The target is the HTH-type transcriptional repressor nemR from Cedecea neteri.

Target sequence: MKTAEGARRGPKPNAGTRTNLLQAGLDVLHAEGYAASSIQLIVEAADVPKGSFYNHFSSKEVFTAELVDLYFQRAEQRLDKAFSRHELAPIARLAAYFDELMVVFRQQQFARGCLLGNLSGEVADHSEIIRLKLEDKLNRWSEVIEACLKEAQQLNQLDTAMPAEALSRFILNAWEGALLRMRAEKDATALQEFRFFIFEHLLVGR

Starting binder sequence: LEKEIKRMKKLIGLLTGLPANFDYSMGYYKEAIEQSDGKEKKLLIRFREMAKELFKENAANILRRMEETKKKM

The predicted pose of the binder on its target:
């Protein structure tokens, strides 16, 4: 028996349909980009009527902001898993995280890239709602990297000449730049160059 | 080079993260080289060898600083 929660009348959000729209939308938007991902394309991918979209979301812009949340939630889970590897030193945990990401991008034939970077380039100048969401998630992502670097500094495994905040922001910027080149070049070169410079040169103590 | 690296790892052991991070990188390159071909394999082999030379240089600098500090005591 459904509780009072299920007693609403008329058109109302269906949790299963809402989840299907979000999952289909994430795949479509990640593959095609914002402008090319019509609501019609999204509802077709989710196998629901177009009217169902507007029962759950007021606009494509609002929907996309929720997709940014969903994308980052999945990225954060990967970060948490990598950081639980206590058998590894902090910098090795970070390297393992990026190594796992490189496997994912190879499996995707070096297509698509990072949704956060993609939307930053395409949409941030045109949607304040999406821009603020992107800024928040990019900041949180760099903060997780920063925590890892601070741990390394506290253990004397990374010098303190550069603040961990500056290093973490630079590393994330460099990663997004490498993904940009990866999409254009369709191979692992830029990612392998990122890995080498960051972990064999930038983050090595002196 | 391999013999020098082993000796340097022993000398700087737990004083820095350098040996542990280097060991992780060598494991990465072993797996990545094995699973790659063509242009990428050649690049990874080059990076592996460059990483060994960088480790040697960085370890030597650390050991030199440790020796200089010891003399001033």
């Amino acid at each position: 028996m459904k509780t009072a929660e299920g007693a609403r009348r008329g058109p109302k959000p269906n949790a299963g349909t809402r989840t299907n729209l979000l999952q289909a939308g994430l795949d479509v938007l990640h593959a095609e980009g914002y402008a090319a991902s019509s609501i019609q394309l999204i509802v077709e991918a989710a196998d629901v009527p177009k009217g169902s979209f507007y029962n759950h979301f007021s606009s494509k812009e609002v929907f996309t902001a929720e997709l940014v949340d969903l994308y980052f939630q999945r990225a954060e889970q990967r970060l948490d898993k990598a950081f639980s590897r206590h058998e590894l030193a902090p910098i090795a945990r970070l390297a393992a995280y990026f190594d796992e990401l490189m496997v994912v991008f190879r499996q995707q034939q070096f297509a698509r890239g990072c949704l956060l970077g993609n939307l930053s380039g395409e949409v941030a100048d045109h949607s304040e709602i999406i821009r603020l969401k992107l800024e928040d998630k990019l900041n949180r992502w760099s903060e997780v990297i920063e925590a890892c670097l601070k741990e390394a500094q506290q253990l004397n495994q990374l010098d303190t000449a550069m603040p961990a905040e500056a290093l973490s922001r630079f590393i994330l910027n460099a990663w997004e730049g490498a993904l940009l080149r990866m999409r254009a070049e369709k191979d692992a070169t830029a990612l392998q160059e990122f890995r080498f410079f960051i972990f064999e040169h930038l983050l090595v103590g002196r | 080079l391999e013999k020098e690296i082993k000796r340097m790892k022993k000398l700087i052991g737990l004083l820095t993260g350098l040996p542990a991070n280097f060991d992780y990188s060598m494991g990465y390159y072993k797996e990545a080289i094995e699973q790659s071909d063509g242009k990428e394999k050649k690049l990874l082999i080059r990076f592996r060898e460059m990483a060994k030379e960088l480790f040697k240089e960085n370890a030597a600098n650390i050991l030199r600083r440790m020796e200089e500090t010891k003399k001033k005591m």

All structures and binding changes described here are computed, not measured.

## Round 1

Do S25K, Y29H and N58L do anything to binding at all?

Prediction: Yes, they weaken it greatly, leaving no reliable pose. In the parent, here the starting binder, S25 hydrogen-bonds to target R195 and E200, Y29 grazes the same patch, and N58 rests on target V204. A long, positive lysine may fit poorly beside that arginine, though any of the three mutations could be responsible.

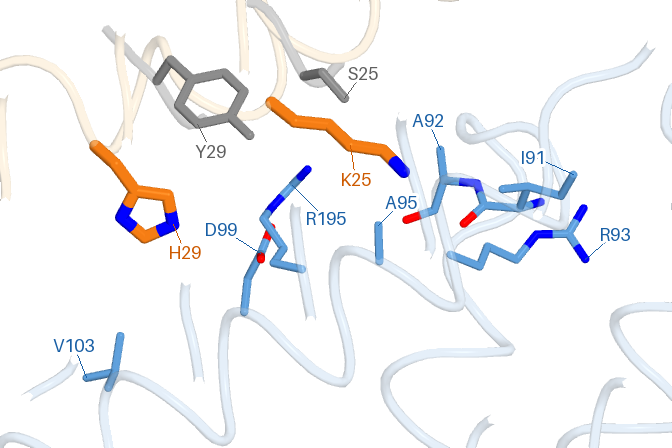
S25K and Y29H overlaid on the parent's pose near target D99 and R195, with old side chains gray, new ones orange and target residues blue. These views use one predicted model apiece and draw its polar contacts as dashes; only those that persist from model to model count as bonds in the text.

## Round 2

Do F47W and N58F sacrifice binding strength?

Prediction: Yes, strength is sacrificed. Binder F47 lies against target Q192, E193 and F196, whereas tryptophan keeps only F196, perhaps because its double ring fits less well. Binder F58 and L54 pick up target H201, but binder Y24 loses its hydrogen bond to target D99.

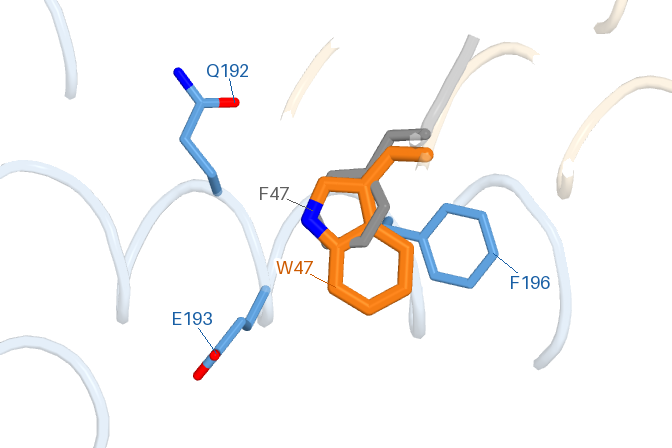
F47W beside target Q192, E193 and F196.

## Round 3

How do Y28W and Y29K affect this binder compared with the parent?

Prediction: The variant probably underperforms it badly, with no dependable placement. Y28, on the binder's first helix, packs against target D99, M102 and R195 and hydrogen-bonds to Q192. Tryptophan is bulkier and lacks the hydroxyl, while lysine at 29 puts positive charge near target R195. Either could disrupt the fit.

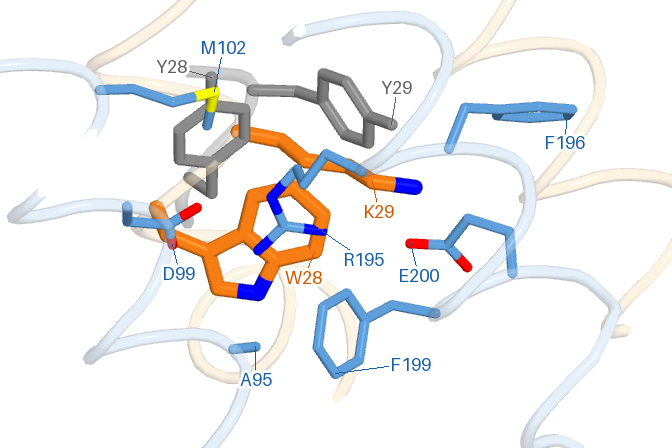
Y28W and Y29K overlaid on the parent's pose near target D99, M102, R195 and F196.

## Round 4

Is the variant with Y28I, L44T and I62Q better, worse or the same as the parent for binding?

Prediction: Much worse, and its position is unresolved. Isoleucine cannot supply Y28's ring or hydrogen bond, and threonine shortens binder L44, which leans on target Q192. Both changes plausibly strip support from that glutamine. Binder I62 has no consistent target contact to lose.

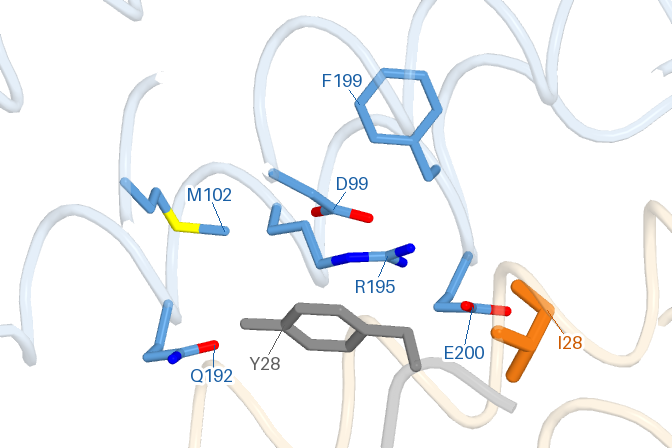
Y28I overlaid on the parent's pose near target D99, M102, Q192 and R195.

## Round 5

Do Y29F and M50F do anything to binding at all?

Prediction: Yes, they weaken it sharply, and no convincing complex forms. Binder Y29, which only brushes the target, loses its hydroxyl. Flexible M50, which packs against target F196, becomes a rigid ring. Crowding is possible, but the parent's contacts do not clearly explain so large a drop.

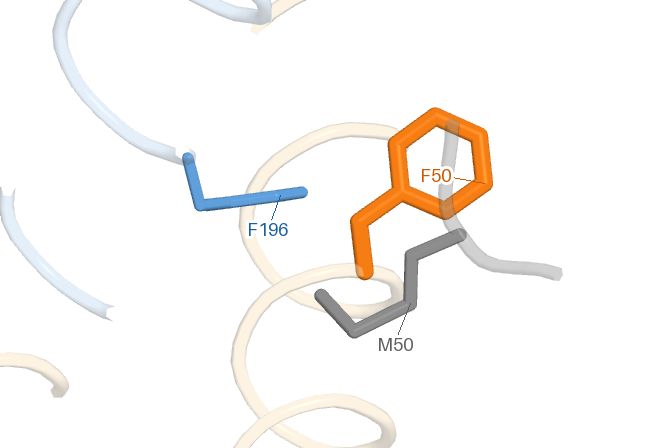
M50F beside target F196.

## Round 6

Do S25I, Y28D and Y29W sacrifice binding strength?

Prediction: Yes, a great deal, with no reliable pose. Isoleucine cannot make the side-chain hydrogen bonds available to binder S25. Aspartate at 28 removes a ring and brings negative charge near target D99, while tryptophan adds bulk at 29. These likely costs cannot be separated.

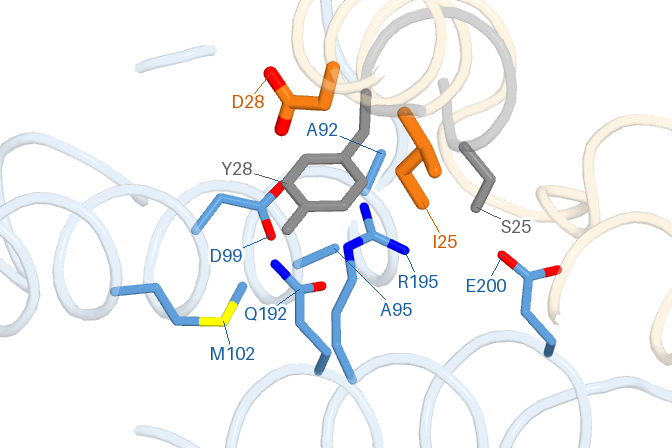
Y28D and S25I overlaid on the parent's pose near target D99, Q192, R195 and E200.

## Round 7

How do D23E and L43M affect this binder compared with the parent?

Prediction: The variant probably outperforms it and becomes the new parent. On the binder's second helix, L43 hardly reaches target T189 and Q192, but methionine packs against both, plausibly because it is longer and unbranched. Position 23 makes no steady contact before or after, though a contribution cannot be excluded.

Elsewhere, binder L14 gains a backbone-to-backbone hydrogen bond with target N156 and packing against Q157 and G205. Binder E40 loses its hydrogen bond to target Q192.

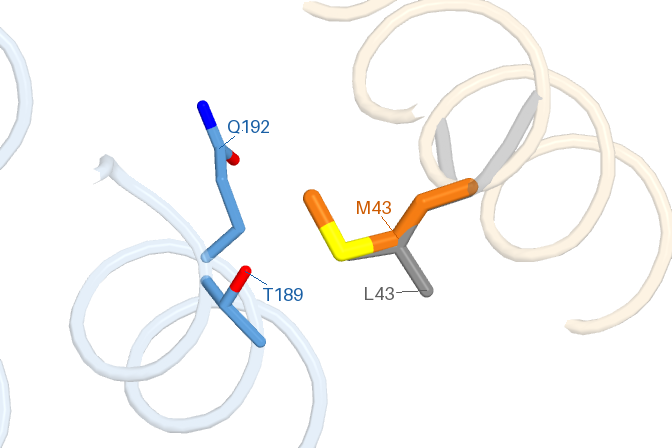
L43M beside target T189 and Q192.

## Round 8

Is the variant with L18I, Y29F and M43W better, worse or the same as the parent?

Prediction: Much worse, without a trustworthy placement. Tryptophan may be too broad for the spot binder M43 fills against target T189 and Q192. Binder L18 only skims target V204. Y29F also features in round 5's collapse, so it is a suspect too.

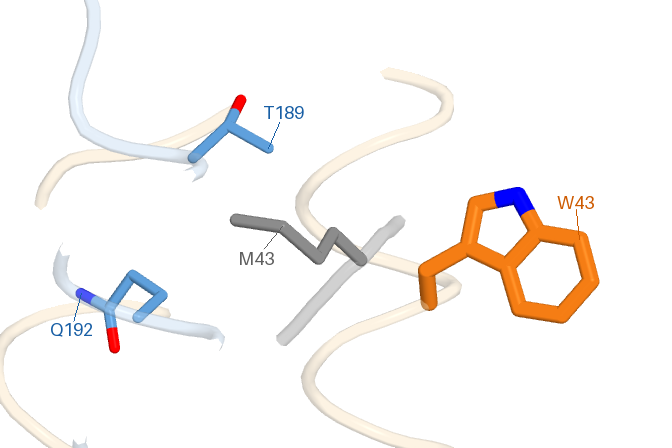
M43W overlaid on the parent's pose near target T189 and Q192.

## Round 9

Do A20L, M43D and F47E do anything to binding at all?

Prediction: Yes, they weaken it severely, leaving the pose uncertain. Two hydrophobic packing residues on the binder become acids, which are costly to bury and may be repelled by target E193. A20L also enlarges a side chain that just grazes target A89.

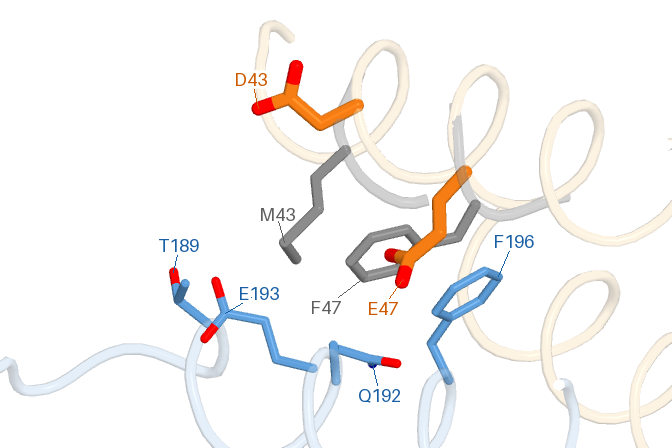
F47E and M43D overlaid on the parent's pose near target T189, Q192, E193 and F196.

## Round 10

Do L14N, Y28R and A51F sacrifice binding strength?

Prediction: Yes, heavily, and no credible pose remains. Arginine at binder position 28 might pair with target D99, but it also faces positive R195. Phenylalanine may crowd target E200 where little A51 sits, and asparagine offers less nonpolar surface than L14 for packing against target Q157 and G205.

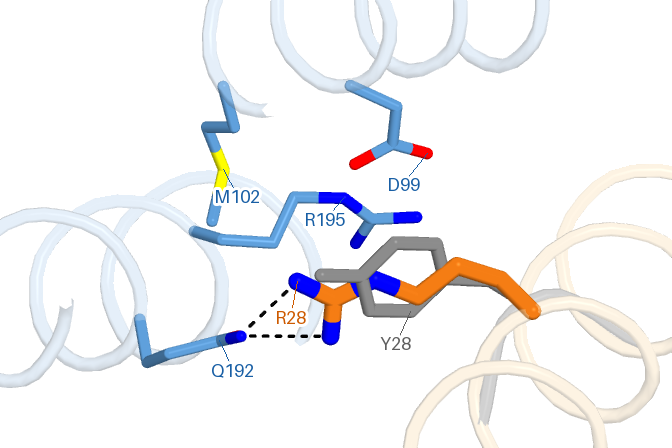
Y28R beside target D99, M102, Q192 and R195.

## Round 11

How do M50F and L54Q affect this binder compared with the parent?

Prediction: The variant probably underperforms it. Binder F50 still packs against target F196, but polar Q54 scarcely reaches target E200, where leucine rested. Binder N58 also loses target V204, although E40 regains its hydrogen bond to target Q192. Looser packing along the second helix may explain the decline. Since M50F permits a pose here, suspicion over round 5 shifts toward Y29F.

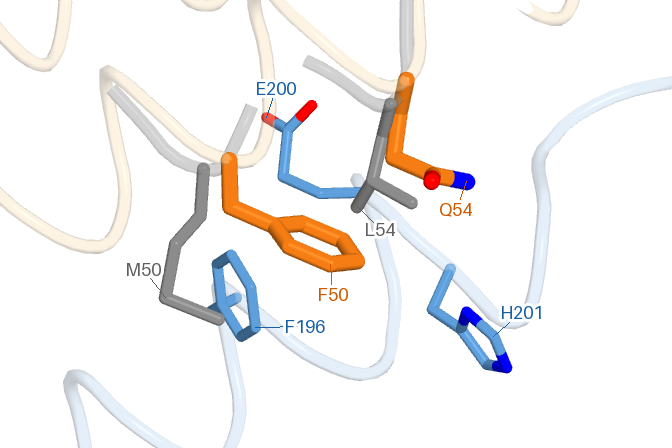
M50F and L54Q beside target F196, E200 and H201.

## Round 12

Is the variant with G13K, F47R and R65L better, worse or the same as the parent?

Prediction: Much worse. Binder R47 forms a salt bridge with target E193 and keeps F196, but no longer packs against Q192. Leucine at 65 loses the arginine's hydrogen bond to the backbone of target R206. Binder K13 settles against target N156, while neighbouring L14 loses target G205. The new charge pair apparently cannot offset these losses.

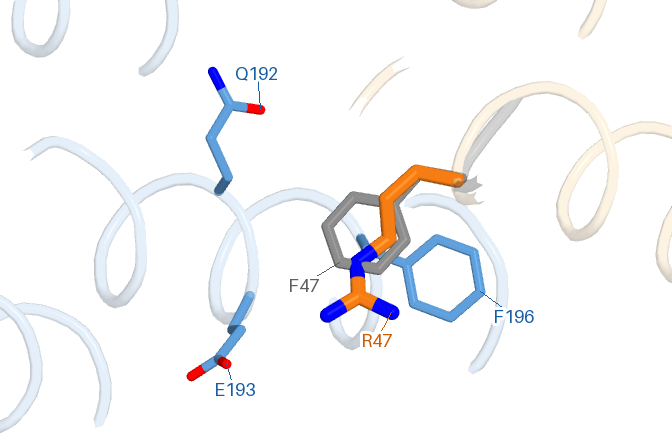
F47R beside target Q192, E193 and F196.

## Round 13

Do L14P, L18I and N61K do anything to binding at all?

Prediction: Yes, they weaken it. Binder L14's backbone hydrogen bond to target N156 disappears, along with its packing. Proline lacks a backbone NH and tends to distort helices, making it a likely cause. Binder I18 gains packing against target V204 and G205, and position 61 stays without steady contact.

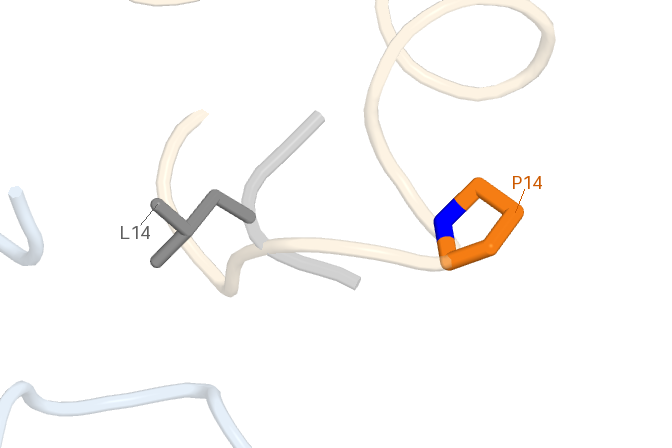
L14P, with the old binder overlaid on the new pose and no target residue close enough to draw.

## Round 14

Do G13L, Y24F and E40P sacrifice binding strength?

Prediction: Yes, a large amount, and the binder finds no settled position. Binder Y24 lies against target L88, A92, A95 and A96 and hydrogen-bonds to D99, which phenylalanine's side chain cannot do. Proline removes the charge behind binder E40's salt bridge with target R106, and leucine at 13 may crowd the target around N156.

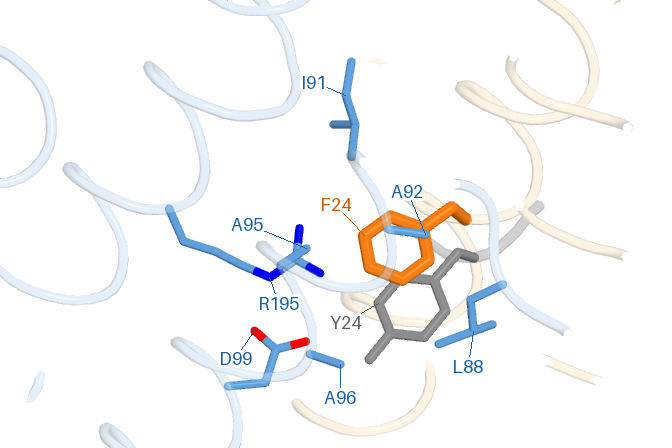
Y24F overlaid on the parent's pose near target L88, A92, A95, A96 and D99.

## Round 15

How do P19V, F47Y and M66I affect this binder compared with the parent?

Prediction: The variant probably outperforms it by a wide margin, and all three mutations are kept. Binder Y47 retains phenylalanine's packing against target Q192, E193 and F196, adding a hydroxyl that may suit this partly polar patch. Positions 19 and 66 make no steady contact before or after, and binder L14 loses target Q157. The contacts do not explain the gain. Replacing proline might steady the first helix, but no mutation can be credited alone.

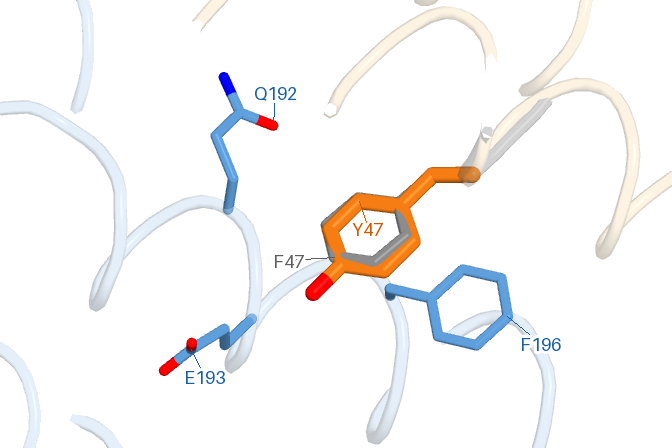
F47Y beside target Q192, E193 and F196.

## What this target wants

The best design overall carries P19V, D23E, L43M, F47Y and M66I, and is predicted to bind far better than the start.

Final binder sequence: LEKEIKRMKKLIGLLTGLVANFEYSMGYYKEAIEQSDGKEKKMLIRYREMAKELFKENAANILRRIEETKKKM

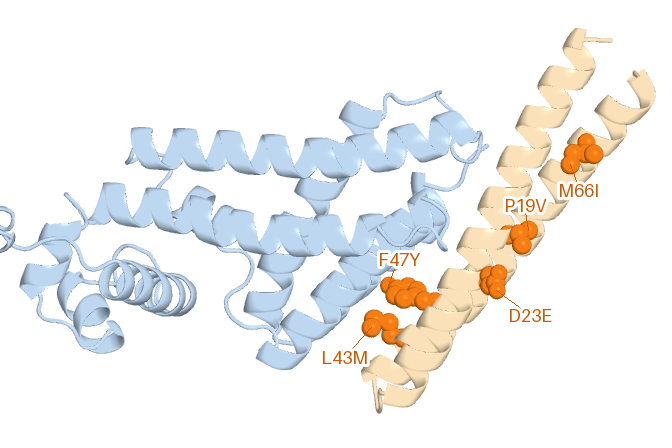
The whole final complex, with the target pale blue, the binder pale orange and side chains that differ from the start as orange spheres.

On the binder's first helix, the predictions favor tyrosines at 24 and 28, which combine ring packing with hydrogen bonds to target D99 and Q192 respectively. They also favor a small hydrogen-bonding residue at 25 for target R195 and E200, and leucine at 14 near target N156. Y29 seems worth keeping despite its light contact.

On the second helix, they favor an acid at 40 for target R106, methionine at 43 and leucine at 44 against target Q192, and a single aromatic ring at 47 over target Q192, E193 and F196. M50, small A51 and L54 continue that packing along target F196 and E200.

Because mutations always came in groups, each preference is an inference. The predictions argue against charges or tryptophan at binder positions 28, 43 and 47, proline at 14 or 40, and giving up established packing for a new salt bridge.